# Mutating a nanobody against a PIN family toxin

The surface this nanobody covers is made of several helices and the loops beside them, with nonpolar side chains, charged groups and exposed backbone lying close together. It belongs to a putative toxin-antitoxin system toxin component of the PIN family, from unclassified Verrucomicrobiota. All structures here are modeled, and every verdict on binding is a prediction drawn from them, not a measurement.

Target sequence: MKVVFDTNIVASACFWRGTPFDCLVAWAQGRCDAVVSPAILAEYHEILEELRLEYPNRKTVQWADALAGSALLVFPSERATGATTDFDDEMILECALAAEADYIITGDKKHLLPLIEYHGTRIITATVFLRLVAG

Starting nanobody: EVQLVESGGGLVQPGGSLRLSCTTSTSDIIFSAMGWYRQAPGKQRELVASITSAGITEYADSMKGRFTISRDNARNTVFLEMNNLTTEDTAVYYCNADDYESYESSETYWGQGTQVTVSS

Backbone model:
Amino acid sequence: MKVVFDTNIVASACFWRGTPFDCLVAWAQGRCDAVVSPAILAEYHEILEELRLEYPNRKTVQWADALAGSALLVFPSERATGATTDFDDEMILECALAAEADYIITGDKKHLLPLIEYHGTRIITATVFLRLVAG
Amino acid sequence: EVQLVESGGGLVQPGGSLRLSCTTSTSDIIFSAMGWYRQAPGKQRELVASITSAGITEYADSMKGRFTISRDNARNTVFLEMNNLTTEDTAVYYCNADDYESYESSETYWGQGTQVTVSS
Repeated sequence: MKVVFDTNIVASACFWRGTPFDCLVAWAQGRCDAVVSPAILAEYHEILEELRLEYPNRKTVQWADALAGSALLVFPSERATGATTDFDDEMILECALAAEADYIITGDKKHLLPLIEYHGTRIITATVFLRLVAG
Repeated sequence: EVQLVESGGGLVQPGGSLRLSCTTSTSDIIFSAMGWYRQAPGKQRELVASITSAGITEYADSMKGRFTISRDNARNTVFLEMNNLTTEDTAVYYCNADDYESYESSETYWGQGTQVTVSS
């Protein structure tokens, strides 16, 4: 199954143990195929730098570098303009569309999760994803 | 809004058993973790047990072997079975539930508590 990880999942997994971290572990164990685009990799980097400034003493895991090296890279050509009110969420939807992803994994309850799905890609939480791959 | 309601507390003799339950006001949220804490008079609130949505449990060392946590994901309900109770287990027991999906989406909800009193 192909999945797109929203930035809040990757950032959470880098800085804290918890449900988002366990999602990235599942990917590293080969339980899913992660998909990235140049735009979402750039956003991962930007948000991680902001969090490093806020939490300078936290030891982190470099999930974004792992994804850049090992995930499927796609180059979206179709815009998701108007699908949500947050332009950062548009790049997640565009990546999923280009890859024909099965899932988007997100903690965004305000903009992404209310969509339920986008062009055949289901939008789910980290908690739901872990239950799905566990059994 | 999410509300947690505990039940099953009460008065019991030493060596007795109680089963606490906690229901939530919503079926729309799958909580990443649910658990039980307790607070005795003059003491800090302490973890009793927790359970994740995947069924992974944690117990405080002092409750090991006497208490069992379980959860019914379909009903959004968590339970605590307490056995071999002693007067030191007398406390208000609080249910909690975590809706943690990212560093930006983290909510912890608490119940009002249920009194457990162990006395002869």

Residues are numbered sequentially along each chain, not by an antibody scheme. At the start, the binder's CDR3 supplies most of the interface. Its Y103 lies among target N8, A11, S12, W16 and L51, while its E101 hydrogen bonds to target A126 and T127. Each variant is built on the incumbent, the best design so far, and compared with it.

1. D99L replaces a CDR3 aspartate that forms a salt bridge with target K109. Within the binder, this change decreases predicted affinity for the target, and it is dropped. The model cannot place the variant reliably. Leucine has no charge to pair with lysine, so the lost salt bridge probably matters in this pose.

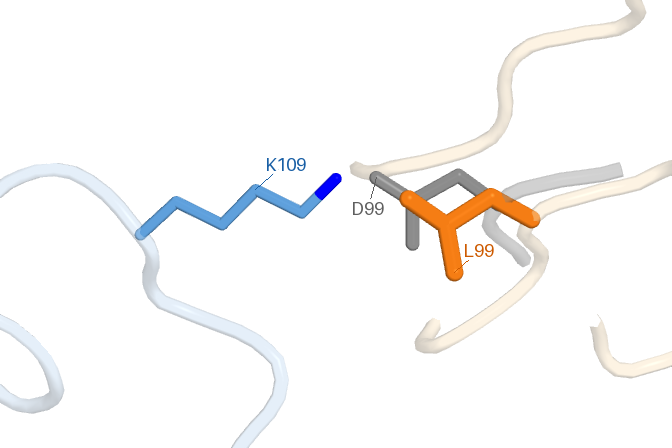
D99L near target K109, with the old side chain in gray, the new one in orange and the target residue in blue. Here and below, any dashes link polar atoms that lie close in one sampled model; a bond that most other predictions lack is treated as absent in the text.

2. S105N alters a CDR3 serine that hydrogen bonds to the backbone of target G107. The mutation lowers predicted affinity, so serine stays. No dependable pose emerges. Asparagine can also form hydrogen bonds, but its longer side chain may not suit the spacing.

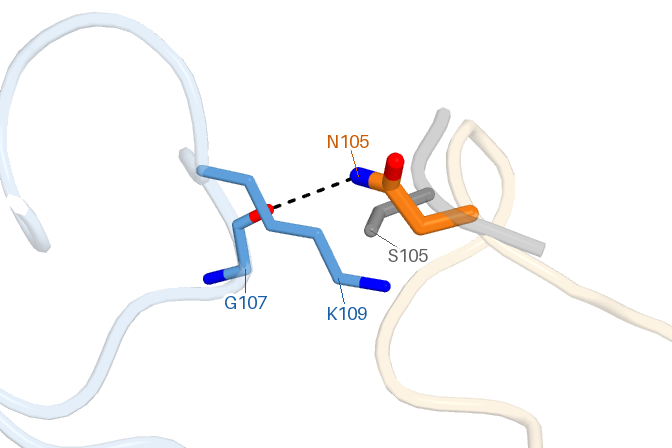
S105N with target G107 and K109.

3. The binder is altered by E101D and S105R. Its E101 rests against target T125 and hydrogen bonds to the backbone of A126 and T127 and the side chain of T127; its S105 bonds to target G107. The modeled grip is loosened, and the incumbent stands. The new contacts are uncertain. Aspartate may fall short of glutamate's partners, or arginine may crowd the serine's site.

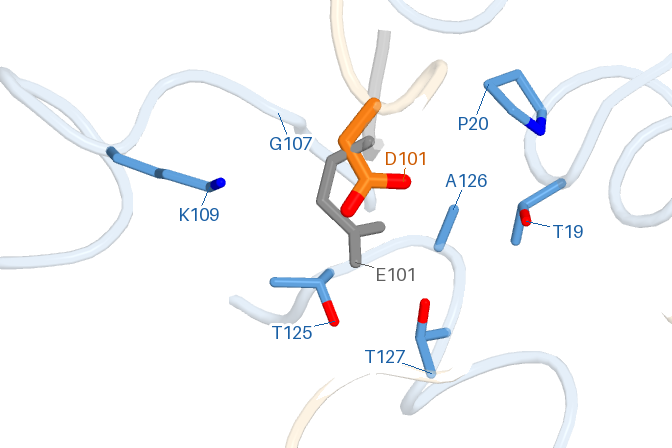
E101D amid target residues including T125, A126 and T127.

4. T57P changes a CDR2 residue with no stable target contact, and E104R a CDR3 residue that only grazes target N8. Their predicted effect is a looser hold, and the variant is set aside. It has no reliable pose, and the old contacts do not explain the loss. Either backbone restriction or charge reversal could contribute.

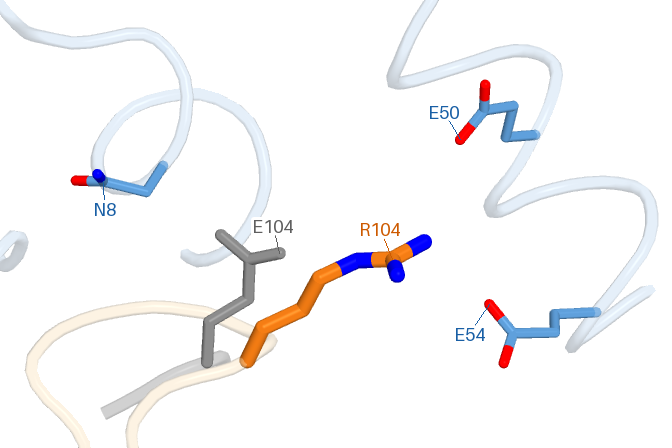
E104R with target N8, E50 and E54.

5. E58D in CDR2 and S106R in CDR3 both replace residues without a lasting target contact. What they produce is much tighter predicted binding, and this variant becomes the incumbent. The pose shifts: binder D58 forms a salt bridge with target R17, and binder R106 lies against target W16. Binder S32 gains hydrogen bonds to target T19, and binder T52 meets R17. Meanwhile binder N73 leaves target R131, and the bridge from binder D99 to target K109 disappears, evidently dispensable in this pose. Charge pairing and arginine against an aromatic ring are both plausible gains, but neither mutation can be credited alone.

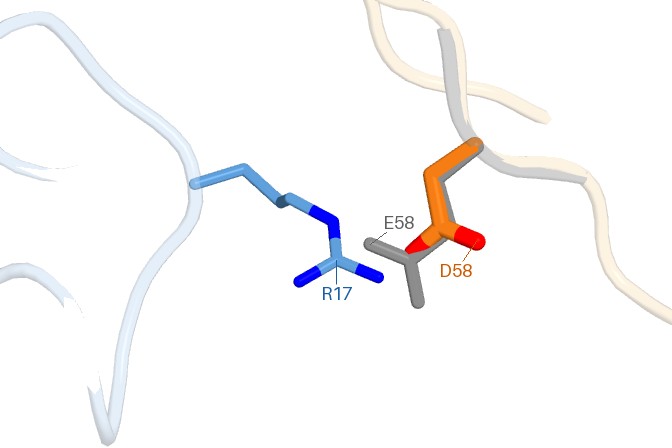
E58D beside target R17, with the earlier binder superimposed on the variant's pose.

6. T52L and I56M both fall in CDR2. Binder T52 sits against target R17, G18 and D22 and hydrogen bonds to D22, while binder I56 touches the nonpolar target residues F21 and V25. The variant is predicted to underperform the incumbent by a wide margin and is discarded. Its placement is unresolved. Leucine lacks threonine's hydroxyl, and flexible methionine may fit the nonpolar patch less well than isoleucine; either could be responsible.

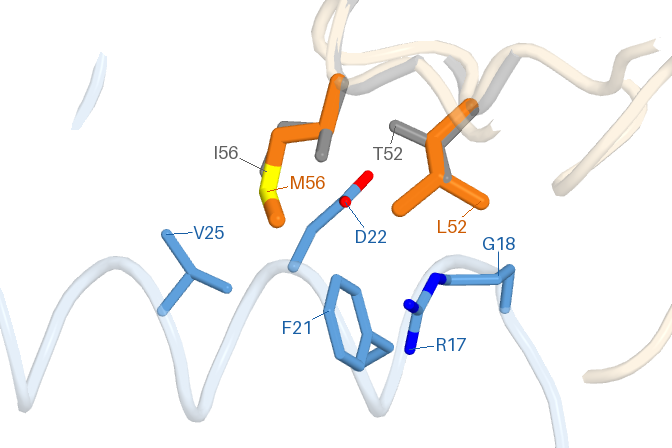
T52L and I56M, overlaid on the earlier pose, with target R17, G18, F21, D22 and V25.

7. Y100W enlarges a CDR3 tyrosine that contacts target P20 and hydrogen bonds to the backbone of target R17. This change greatly decreases predicted affinity, so tyrosine is retained. The model finds no trustworthy arrangement. Tryptophan is still aromatic, which suggests that the site depends on tyrosine's hydroxyl or its smaller ring.

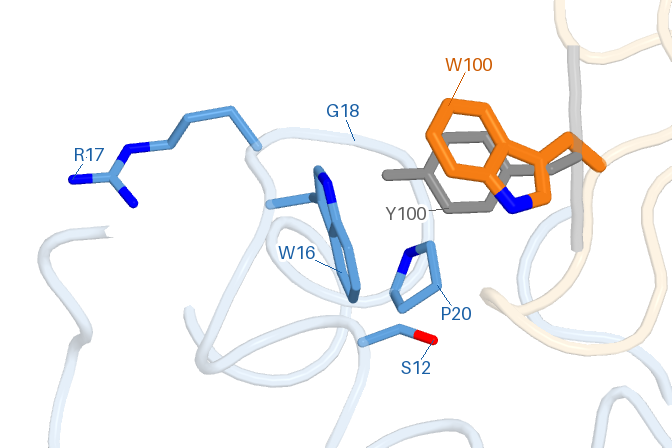
Y100W with target S12, W16, R17, G18 and P20.

8. S102A removes the hydroxyl from a CDR3 serine lying against target N8. It leaves predicted affinity about unchanged, and the incumbent keeps its serine. Alanine makes the same contact with N8, so the hydroxyl appears to contribute little.

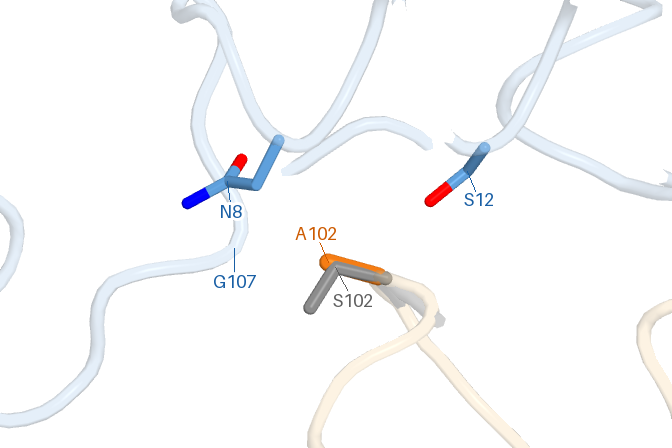
S102A with target N8, S12 and G107.

9. The binder is altered by S53E, at a CDR2 serine that only brushes target T19, D22 and L130. Its computed grip is thereby tightened, and the mutation is carried forward. Glutamate hydrogen bonds to T19 and rests on L130, which the neighboring binder residue A54 now touches too. The longer side chain probably reaches across a gap that serine leaves open.

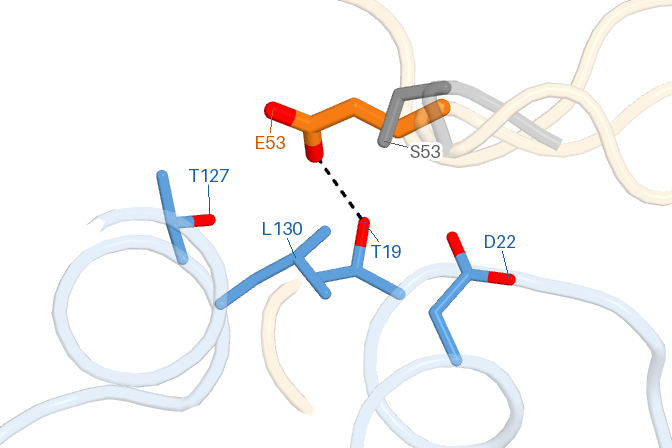
S53E with target T19, D22, T127 and L130.

10. T52E and A54S flank that glutamate. Binder T52 contacts target R17 and G18 and hydrogen bonds to D22; binder A54 touches target D22 and L130 and bonds to D22 through its backbone. The predicted hold is far looser, and neither mutation is kept. No pose is certain enough to show new contacts. A negative charge beside D22 is a likely liability, though a more polar residue against L130 could also hurt.

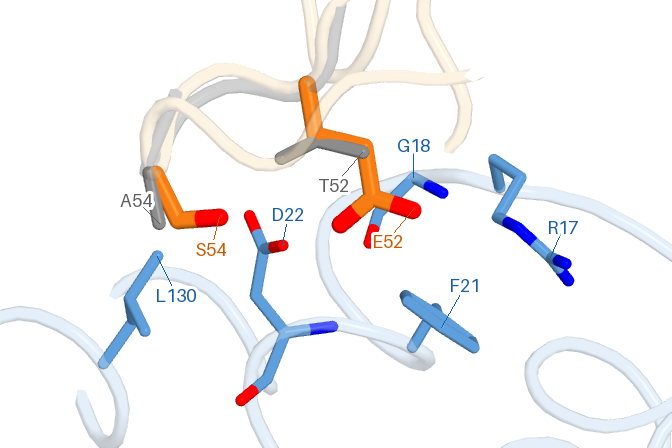
T52E and A54S, overlaid on the earlier pose, with target R17, G18, F21, D22 and L130.

11. S102N changes the binder serine next to target N8, while R106S reverts the arginine lying on target W16. Together they produce much weaker predicted binding, so the incumbent remains. The variant cannot be positioned reliably. Losing the W16 contact may be costly, or asparagine may be too large for a site that accepts serine and alanine.

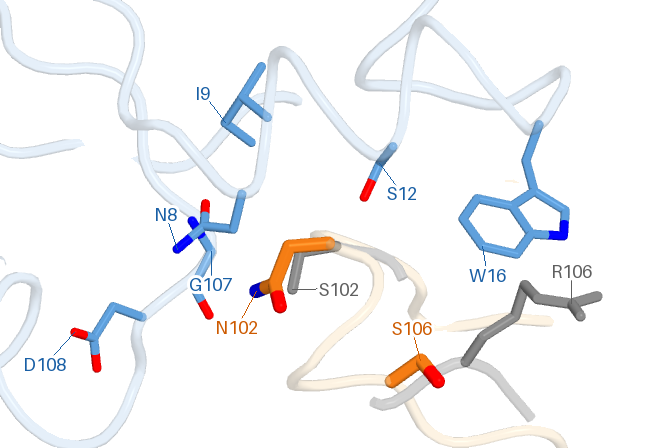
S102N and R106S amid target residues including N8, S12 and W16.

12. E101S shortens the CDR3 glutamate that lies on target T125 and hydrogen bonds to A126 and T127. In the prediction, the variant falls far below the incumbent and is dropped. Serine loses those contacts and only skims target G107 and K109. Backbone NH groups at the start of a helix are good partners for a carboxylate, so glutamate probably supplies both the charge and the reach needed here. That also fits the loss with the aspartate in variant 3, although S105R accompanies it there.

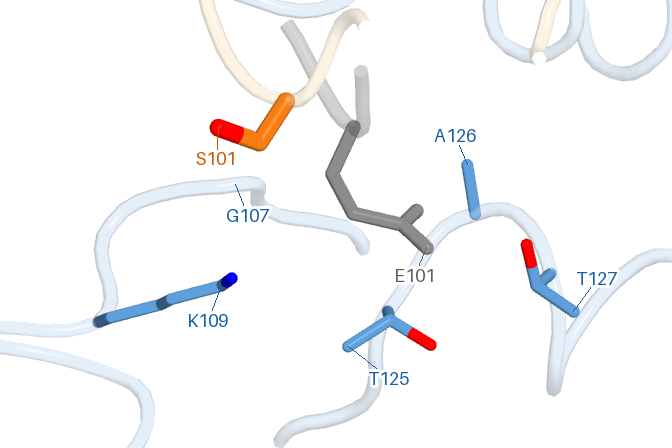
E101S with target G107, K109, T125, A126 and T127.

13. T57P in CDR2 is now paired with T108S in CDR3; neither threonine touches the target consistently. These changes increase predicted affinity, and both enter the incumbent. Binder P57 grazes target R17, and binder S108 still has no regular partner. Elsewhere, binder S32 gains a hydrogen bond between its backbone and that of target T19, while binder A54 loses contact with target L130. The contacts at the mutated sites do not explain the gain; a subtle change in loop shape might. The loss in variant 4 may therefore reflect E104R or the earlier pose, but proline is never tested alone.

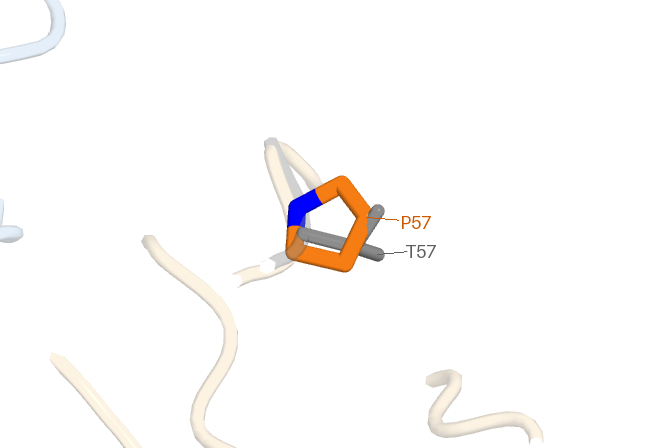
T57P, with no target residue near enough to be drawn.

14. S32N and A33L enlarge adjacent CDR1 residues. Binder S32 hydrogen bonds to target T19 through both backbone and side chain, and binder A33 lightly touches target R17 and G18. The pair sharply lowers predicted affinity and is not kept. The model settles on no clear pose. Backbone pairing demands a close approach, which extra bulk at either position may prevent.

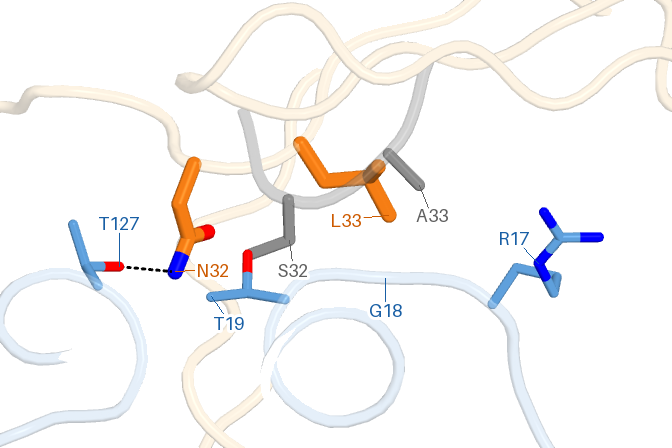
S32N and A33L with target R17, G18, T19 and T127.

15. The binder is altered by A33W and R106M. Its A33 brushes target R17 and G18, and its R106 by now makes only slight contact with target W16. The modeled grip is greatly loosened, and the incumbent stands. New contacts cannot be assigned with confidence. Crowding at position 33 would fit both this variant and the previous one, but removal of R106 also accompanies the loss in variant 11, so the cause remains open.

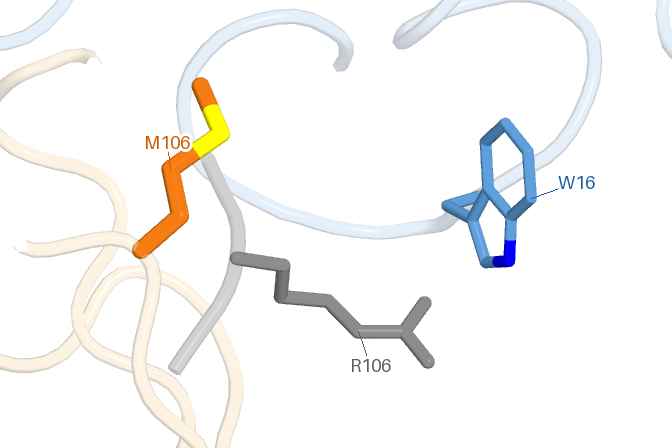
R106M beside target W16, with the variant overlaid on the earlier pose.

The best design overall is variant 13, which carries S53E, T57P, E58D, S106R and T108S. It is predicted to bind far better than the starting nanobody, and its interface is modeled with confidence.

Final sequence: EVQLVESGGGLVQPGGSLRLSCTTSTSDIIFSAMGWYRQAPGKQRELVASITEAGIPDYADSMKGRFTISRDNARNTVFLEMNNLTTEDTAVYYCNADDYESYESRESYWGQGTQVTVSS

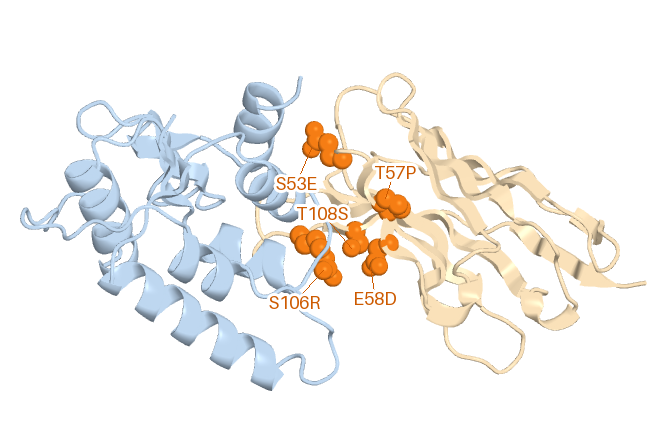
The final complex, with the target in pale blue, the binder in pale orange and side chains that differ from the start as orange spheres.

For this target, the predictions favor a binder that engages through all three CDRs. In CDR3, they favor glutamate at 101 to meet the helix beginning at target A126, tyrosine at 100 against target P20, and a small residue, serine or alanine, at 102. Binder Y103 keeps its broad contact around target S12 and W16, though no mutation tests it. In CDR2, glutamate at 53 reaches target T19 and L130 and, in the final model, forms a salt bridge with target R131. Binder T52 and A54 offer hydrogen bonds to target D22, and nonpolar I56 covers target F21 and V25. In CDR1, small S32 pairs with target T19. Binder D58 with R106, near target R17 and W16 respectively, is supported only as a pair, as is P57 with S108.

The predictions argue most directly against serine at binder position 101, tryptophan at 100 and, in the starting pose, leucine at 99 or asparagine at 105. Paired mutations suggest also avoiding bulk at 32 and 33, a larger nonpolar or acidic side chain at 52, and loss of the arginine at 106.